# Fitting a nanobody to a RidA family protein

A glutamate sits in the middle of this binding site, a negative charge on a helix otherwise rich in valine, proline and isoleucine. It belongs to the target, a RidA family protein, and the binder facing it is a 126-residue nanobody. All structures and binding outcomes here are computed, and none has been checked by experiment.

Target sequence: MSLELINPADLPVPEMYTQVVIATGSKLVFISGQQPEDTNGKLVGHGDFAAQARLSFANLGRALSAAGARPDQVCKITIYIVGYNRDEHVPIIETEQISLFGDHKPANVIVGVAIMSPGYLIEVDAIAVI

Starting nanobody: EVQLVESGGGLVQPGGSLRLSCAASGRTDNIHLMAWYRQAPGKGRELVAGITRKGKLLYADSVKGRFTISRDNAKNTLYLQMNSLRPEDTAVYYCAAFKWIDDYPSYHPWDTKIYWGQGTLVTVSS

Structure prediction before any mutation:
């Protein structure tokens, strides 16, 4: 498998993601949105966005591992945030994204949403190729 | 346009303490996160601790309770107090500053520039 990470000359060069990712491989891996839940399906970190982000990204790592995918094989992520506020949320997302992906920069979007299940503030999904 | 200079690394015995400093200079307005990362030989760079502009403290689980991040805004200096050091804390420690690219919110959520220091070596060895 291979990933080609492309920032075209006529688009900005971002620090935390890549504008275009071309993936070649034999298996597509689709990971459902990962929520800040423990193994019993209970919300962890009620009212605490940083704790919820920490667990959602940790759960994304667990789902990748279950598929036999490494973080550097992830081509796209989507981050859903209730009541999105750049100044409040992005610094926390940046730390969690670097922790999971290191220098690897998937294609990415952050989407603000009006509501999720009560108490849930964040959800993260991913696409990888093996 | 932001320059970061780390200091305070060195050789220390297990159980010892060190205090790292990171002096920031240049155009330091709009920095929304300052953090310490570390990189051990043959490993990727990992978050150690971070502090947001609003004062939220973030710690890796491996250092929680042993390390304390703090900031002196008057001196534009970030600190990392490292106590109860272990051989596995041996790494090059990097200071990082995450800055919004301009004063206007961009339409794109991640309008960030990241500045890295040169690193300071911490060796924990008996």
């Amino acid at each position: 498998m291979s990933l080609e990470l492309i920032n075209p000359a006529d688009l900005p060069v971002p620090e935390m993601y890549t504008q275009v990712v071309i993936a070649t491989g034999s298996k597509l891996v689709f990971i459902s949105g990962q929520q800040p839940e423990d193994t019993n399906g209970k919300l962890v970190g009620h009212g605490d966005f940083a704790a919820q982000a920490r667990l959602s990204f940790a759960n994304l790592g667990r789902a990748l591992s279950a598929a036999g995918a490494r973080p550097d094989q992830v081509c796209k992520i989507t981050i859903y945030i209730v009541g999105y506020n750049r100044d409040e949320h992005v610094p926390i997302i940046e730390t969690e994204q670097i922790s999971l992906f290191g220098d690897h920069k998937p294609a990415n979007v952050i989407v603000g949403v009006a509501i999720m299940s009560p108490g849930y503030l964040i959800e993260v999904d991913a696409i990888a190729v093996i | 346009e932001v320059q970061l200079v780390e200091s305070g690394g060195g050789l220390v015995q297990p159980g010892g303490s060190l205090r790292l400093s990171c002096a920031a200079s240049g155009r330091t307005d709009n920095i929304h996160l300052m953090a310490w990362y570390r990189q051990a030989p043959g490993k990727g760079r990992e978050l150690v601790a971070g502090i947001t502009r609003k004062g939220k403290l973030l710690y890796a689980d491996s250092v929680k309770g042993r390390f304390t991040i703090s900031r002196d805004n008057a001196k534009n200096t970030l600190y990392l107090q490292m106590n109860s050091l272990r051989p596995e804390d041996t790494a090059v420690y990097y200071c990082a500053a995450f800055k919004w690219i301009d004063d206007y919110p961009s339409y794109h959520p991640w309008d960030t520039k990241i500045y890295w220091g040169q690193g300071t070596l911490v060796t924990v060895s008996s």

Numbering runs sequentially along each chain and follows no antibody scheme. That glutamate is the target's Glu94. The nanobody approaches it with CDR1 and the long CDR3 loop, while CDR2 and the framework reach toward target Arg54. Each mutant is made from, and compared with, the best nanobody so far, called the reference.

## The CDR3 loop and the central helix

P109F replaces a CDR3 proline that rests against target Tyr84 and Ile110. The sequence containing it is predicted to bind with about unchanged tightness. The phenylalanine only grazes target Arg86, but binder Asp111 gains a salt bridge to that arginine, which may offset the lost packing. The starting design remains the reference.

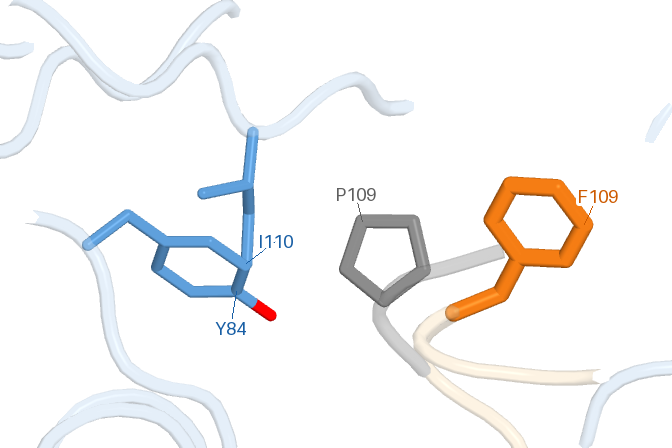
P109F near target Tyr84 and Ile110, with the old side chain gray, the new one orange and target residues blue. These views use one predicted model apiece and draw its polar contacts as dashes; the text counts only contacts that most of the models share.

S106T adds a methyl group to a CDR3 serine that just brushes target Arg86. Under this mutation, the modelled interface becomes neither stronger nor weaker. The threonine finds no lasting partner, suggesting a peripheral position, and serine stays.

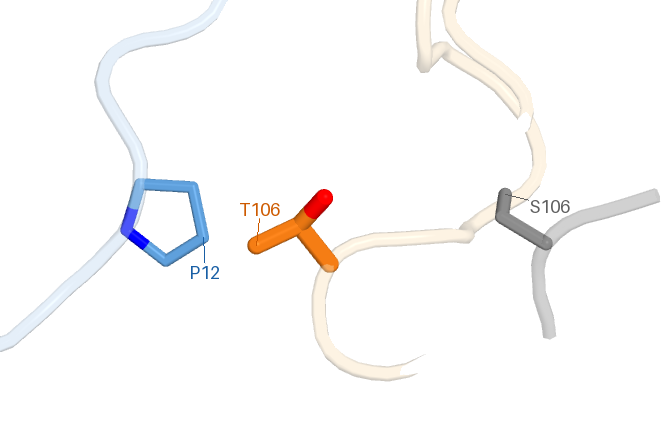
S106T near target Pro12, with the old binder laid onto the new pose.

L33I, L58V and T112N span the CDRs. Binder Leu33 lies against target Pro91 and Thr95, binder Leu58 skims target Ala50 and Thr95, and binder Thr112 hydrogen-bonds to target Glu94. The binder bearing them is predicted to engage far less tightly than the reference. It cannot be placed reliably on the target, so contacts cannot explain the drop.

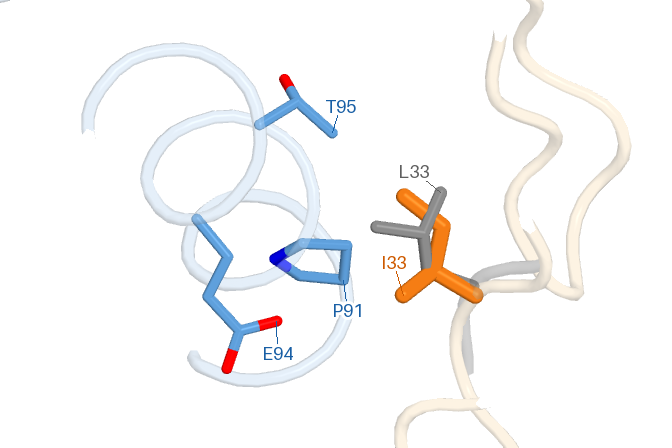
L33I beside target Pro91, Glu94 and Thr95.

## CDR2 and the hydrophobic patch

Y59V changes a CDR2 tyrosine that has a backbone hydrogen bond with target Arg54. For this variant, predicted affinity stays level, and the reference is kept. Valine makes the same bond, so the ring appears dispensable.

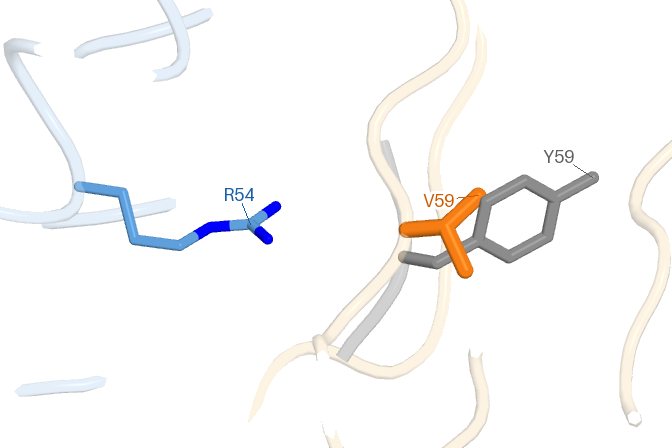
Y59V beside target Arg54.

F98Q, W110F and I114T all fall in CDR3. Binder Phe98 leans on target Glu94 and Ile98, and binder Ile114 on target Glu15 and Met16. Binder Trp110 covers a largely hydrophobic target patch that includes Met16, Tyr17, Val90, Ile93 and Ile110. The sequence containing these mutations is predicted to bind more loosely. The glutamine keeps only target Glu94, the threonine loses steady contact, and the new phenylalanine leaves the patch for target Tyr84. Lost nonpolar burial is a likely cause, though no single mutation can be blamed.

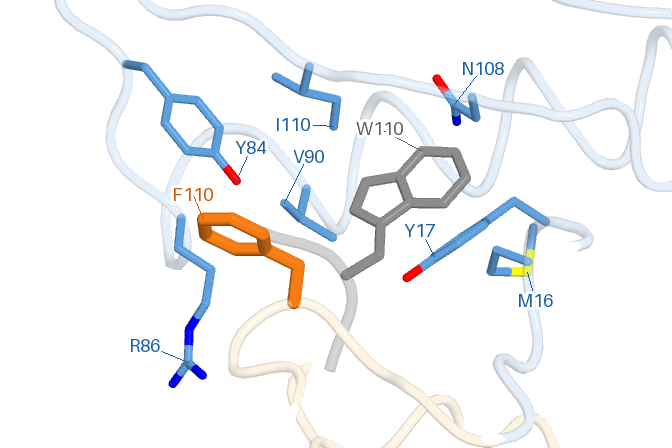
W110F with target residues including Met16, Tyr17, Tyr84, Val90 and Ile110.

K56Y replaces a CDR2 lysine that hardly reaches target Asp48 and Ala50. Under this mutation, the computed interface becomes stronger, and the mutant is the new reference. The tyrosine settles against target Ala50 and Ile92 and hydrogen-bonds to target Arg54 and Glu96. A ring tipped with a hydroxyl probably suits this mix of nonpolar and charged surface, although the whole pose also shifts.

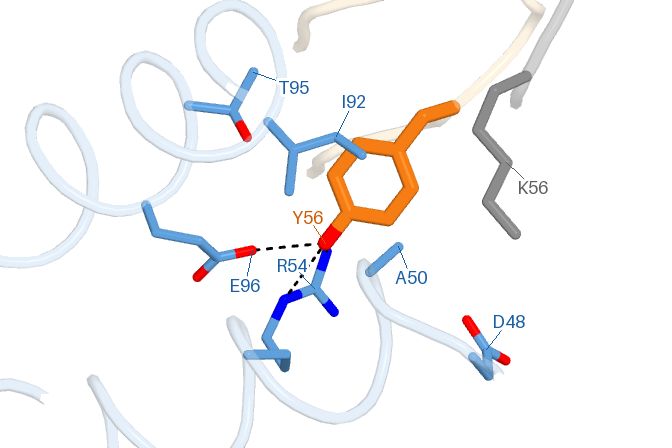
K56Y with target residues including Ala50, Arg54, Ile92 and Glu96.

## The charged residues around CDR3

Y56K, F98H and P109D remove that tyrosine, a phenylalanine now lying on target Met16 and Ile98, and a proline now grazing target Arg86. The binder bearing them is predicted to engage more tightly than the reference, and all are carried forward. The pose moves again, leaving the restored lysine with little contact. Binder His98 hydrogen-bonds to target Glu94, while binder Asp109 meets target Arg86 through packing and a backbone hydrogen bond. These gains may together outweigh the lost tyrosine.

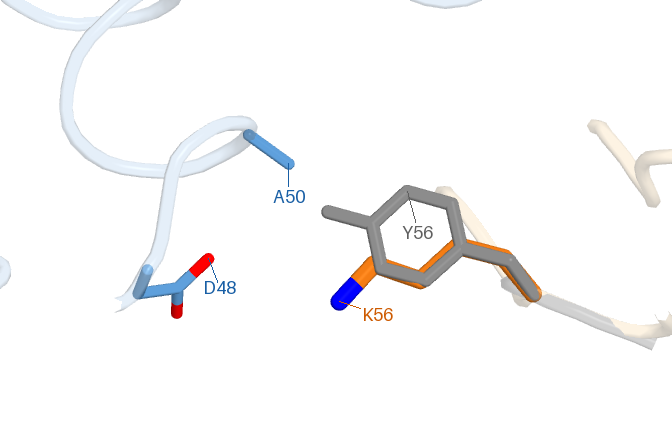
Y56K near target Asp48 and Ala50, with the old binder laid onto the new pose.

D102Y, K113Q and I114F alter an aspartate salt-bridged to target Arg86, a lysine salt-bridged to target Glu15, and an isoleucine resting on that same glutamate. For this variant, predicted affinity falls steeply. No dependable pose emerges, so the removal of the paired charges is only a plausible explanation.

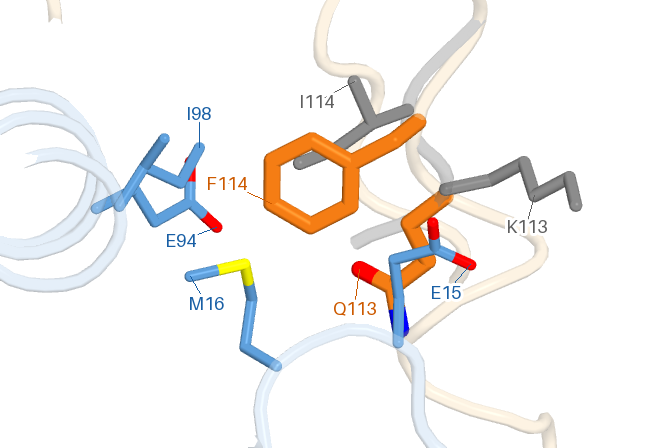
I114F and K113Q laid onto the earlier pose, near target Glu15, Met16, Glu94 and Ile98.

D109M swaps out the aspartate that now sits against target Arg86. The sequence containing it is expected to bind about as tightly as the reference, which is retained. Methionine moves onto target Ile110, and binder Trp110 picks up target Met16 and Gln97, apparently an even trade.

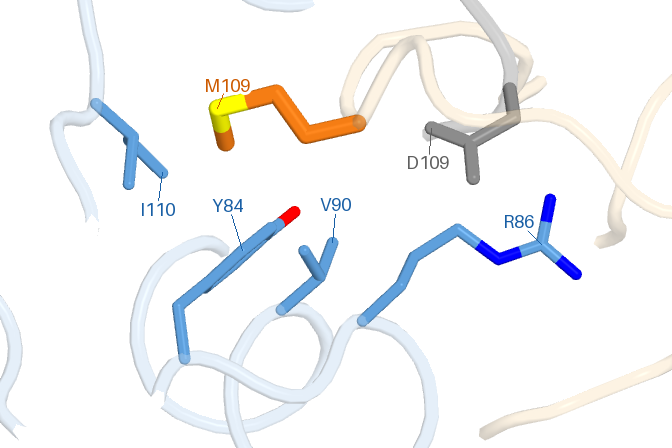
D109M near target Tyr84, Arg86, Val90 and Ile110, with the old binder laid onto the new pose.

K54N, W100E and P105A come next. Binder Lys54 skims target Glu88 and binder Pro105 has no stable partner, whereas binder Trp100 lies across target Arg86 and Val90 and hydrogen-bonds to target Asp87. Under these mutations, the modelled interface becomes weaker. Neither the asparagine nor the alanine holds a contact. The glutamate pairs with target Arg86 but sits near the like charge of target Asp87, so lost packing and repulsion may both contribute.

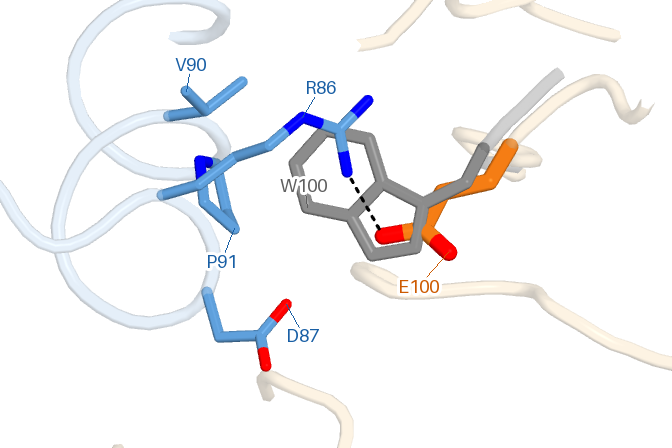
W100E beside target Arg86, Asp87, Val90 and Pro91.

Y107V shrinks a CDR3 tyrosine that touches target Pro12. The binder bearing it is predicted to engage about as tightly as the reference, and it is not carried forward. Valine reaches the same proline, so a modest nonpolar group seems sufficient.

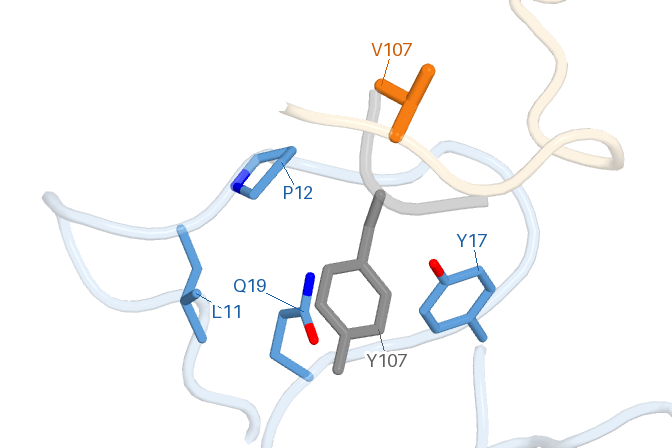
Y107V with target Leu11, Pro12, Tyr17 and Gln19.

H32K, T112H and K113I change a histidine and a threonine that both hydrogen-bond to target Glu94, plus the lysine paired with target Glu15. For this variant, computed affinity drops sharply. Yet target Glu94 keeps its partners, with a salt bridge from the new lysine and a hydrogen bond from the new histidine. The isoleucine cannot pair with target Glu15, and binder Leu47 and Trp116 lose their contacts with target Ser99 and Ile98 respectively. These losses may matter more than the added bridge.

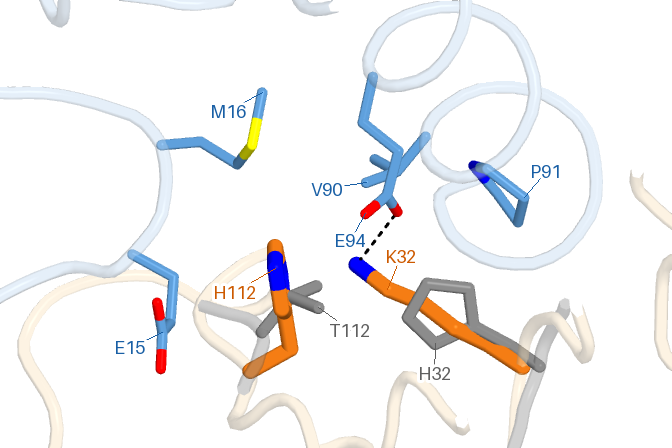
T112H and H32K with target Glu15, Met16, Val90, Pro91 and Glu94.

W110D, K113H and I114V replace a tryptophan that, in this reference, rests on target Arg86, along with the lysine and isoleucine facing target Glu15. The sequence containing them is predicted to bind far more loosely. Its placement is too uncertain to read contacts from, though trading a large ring for a small acid and giving up a firm positive charge could both be costly.

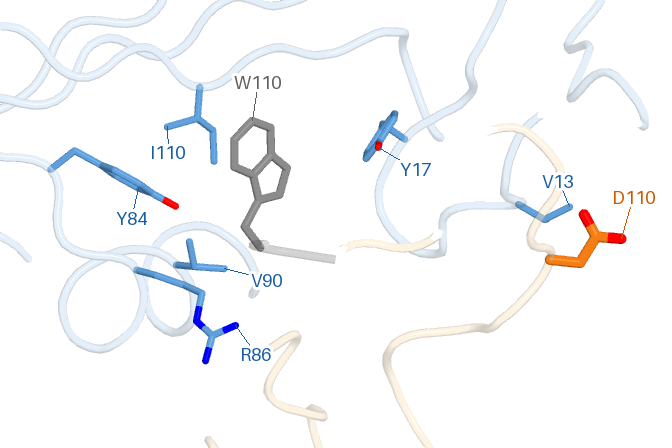
W110D laid onto the earlier pose, near target residues including Tyr17, Tyr84, Arg86 and Val90.

H98F, W100Y and D109P change the histidine bonded to target Glu94, the tryptophan spanning target Arg86, Asp87 and Val90, and the aspartate beside target Arg86. Under these mutations, the predicted interface becomes much weaker. Phenylalanine touches target Glu94 but cannot hydrogen-bond to it, and proline makes only glancing contacts. Tyrosine holds target Arg86 but lets go of its neighbours Asp87 and Val90. The cost may be shared among these changes.

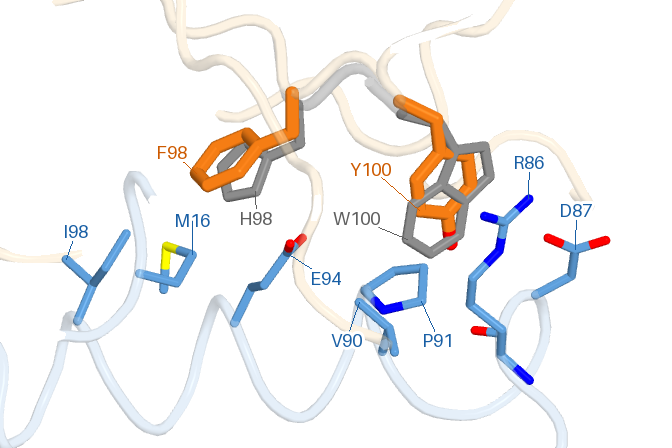
W100Y and H98F with target residues including Arg86, Asp87, Val90, Glu94 and Ile98.

W100D changes that same tryptophan over target Arg86 and Val90, this time alone. For this variant, predicted affinity falls. The aspartate forms a salt bridge with target Arg86, as glutamate did, but this apparently cannot replace the indole's broad surface and its hydrogen bond to target Asp87.

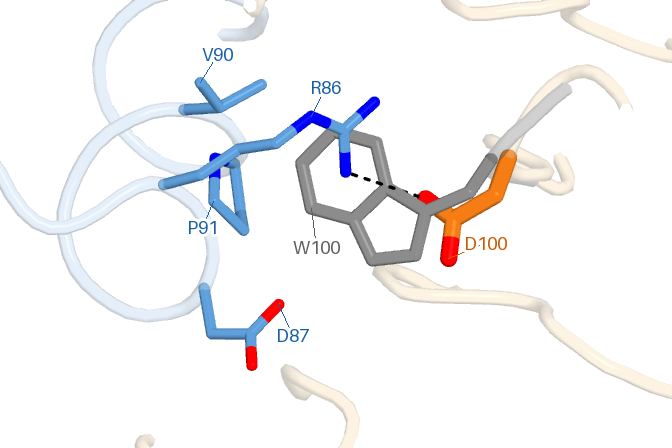
W100D beside target Arg86, Asp87, Val90 and Pro91.

## The rim of the interface

S106Q, D109M and D111R replace a serine now grazing target Pro12, the aspartate against target Arg86, and another aspartate just reaching target Tyr17. The binder bearing them is predicted to engage more tightly than the reference, and it takes over that role. The glutamine has no steady partner, the methionine keeps the backbone bond to target Arg86, and the arginine only brushes that residue. Nearby, however, binder His108 gains packing against target Tyr84 and Asn85 and a backbone hydrogen bond to the former, so the loop may be better seated. Since D109M alone made little difference, the gain probably needs at least one of its companions.

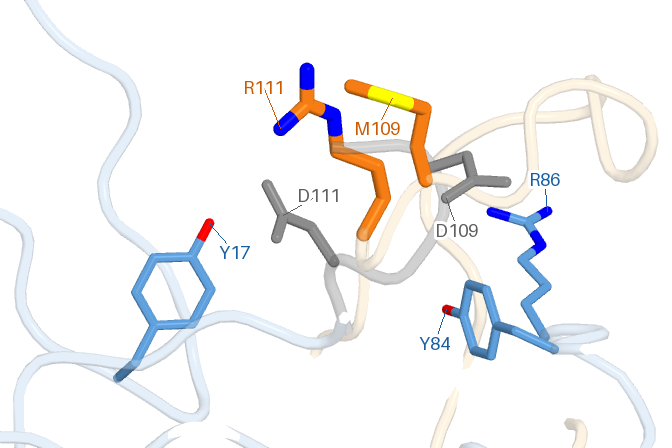
D109M and D111R near target Tyr17, Tyr84 and Arg86.

L33M, L58S and K113N alter a leucine lightly touching target Pro91 and Thr95, a leucine now seated on target Ile92, and the lysine bridged to target Glu15. For this variant, expected affinity falls a long way. Methionine gains packing against target Thr95, but serine gives up target Ile92 and asparagine scarcely meets target Glu15. The missing nonpolar contact and salt bridge are both suspects.

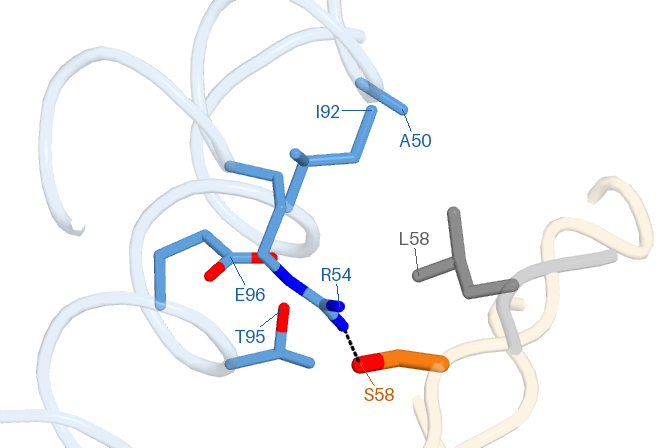
L58S with target Ala50, Arg54, Ile92, Thr95 and Glu96.

L33N, K56I and P105E change residues with only faint contacts: the leucine near target Pro91 and Thr95, the lysine near target Asp48 and Ala50, and the proline near target Arg86 and Asp87. The sequence containing them is predicted to bind much more loosely. The replacements also touch little or nothing, so their own contacts do not explain the result. Binder His108 loses its hold on target Tyr84 and Asn85, which hints at a change in loop shape.

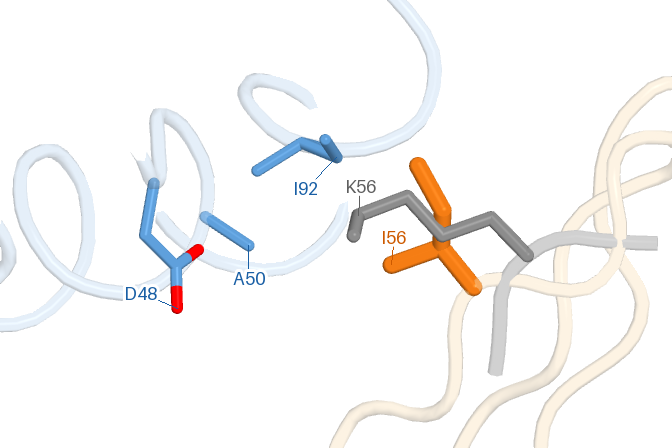
K56I near target Asp48, Ala50 and Ile92.

## The whole interface

The best design overall is the mutant that introduced S106Q, D109M and D111R. It differs from the start by F98H, S106Q, P109M and D111R. Its predicted binding is far better than the start's, and its interface is modelled with confidence.

Final nanobody: EVQLVESGGGLVQPGGSLRLSCAASGRTDNIHLMAWYRQAPGKGRELVAGITRKGKLLYADSVKGRFTISRDNAKNTLYLQMNSLRPEDTAVYYCAAHKWIDDYPQYHMWRTKIYWGQGTLVTVSS

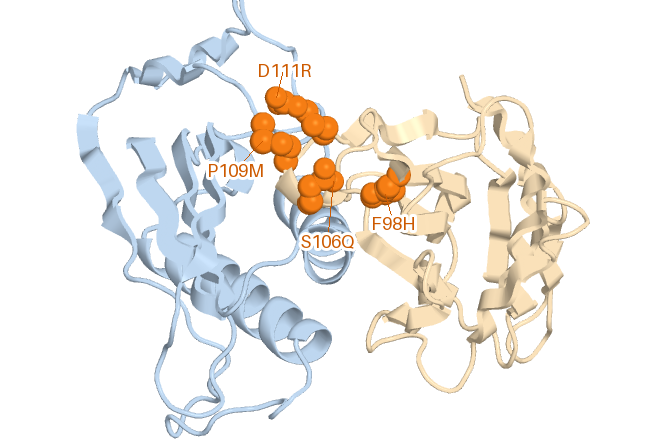
The final complex, with the target pale blue, the binder pale orange and side chains that differ from the start as orange spheres.

The predictions favor large aromatic side chains at binder positions 100 and 110. One tryptophan covers target Arg86 and Val90, and the other fills the target patch around Met16, Tyr17, Ile93 and Ile110. Only position 100 is tested alone, so its evidence is the cleaner.

They also favor hydrogen-bond donors around target Glu94, supplied by binder His32, His98, Trp110 and Thr112. Opposite charges pair up farther out: binder Lys113, Asp102 and Asp61 meet target Glu15, Arg86 and Arg54 respectively. Binder Tyr37, Leu47, Leu58 and Trp116 provide nonpolar cover along the central helix, and binder His108 sits against target Tyr84. Binder positions 59, 106, 107 and 109 tolerate the single substitutions tried, and tyrosine at 56 helps in the starting background, though the final design lacks it.

The predictions disfavor trading binder Trp100 for an acid, even when that creates a salt bridge. They also go against every combination that shrinks binder Trp110 or replaces binder Leu33, Leu58, Thr112 or Lys113, although those mutants cannot say how much each residue matters alone.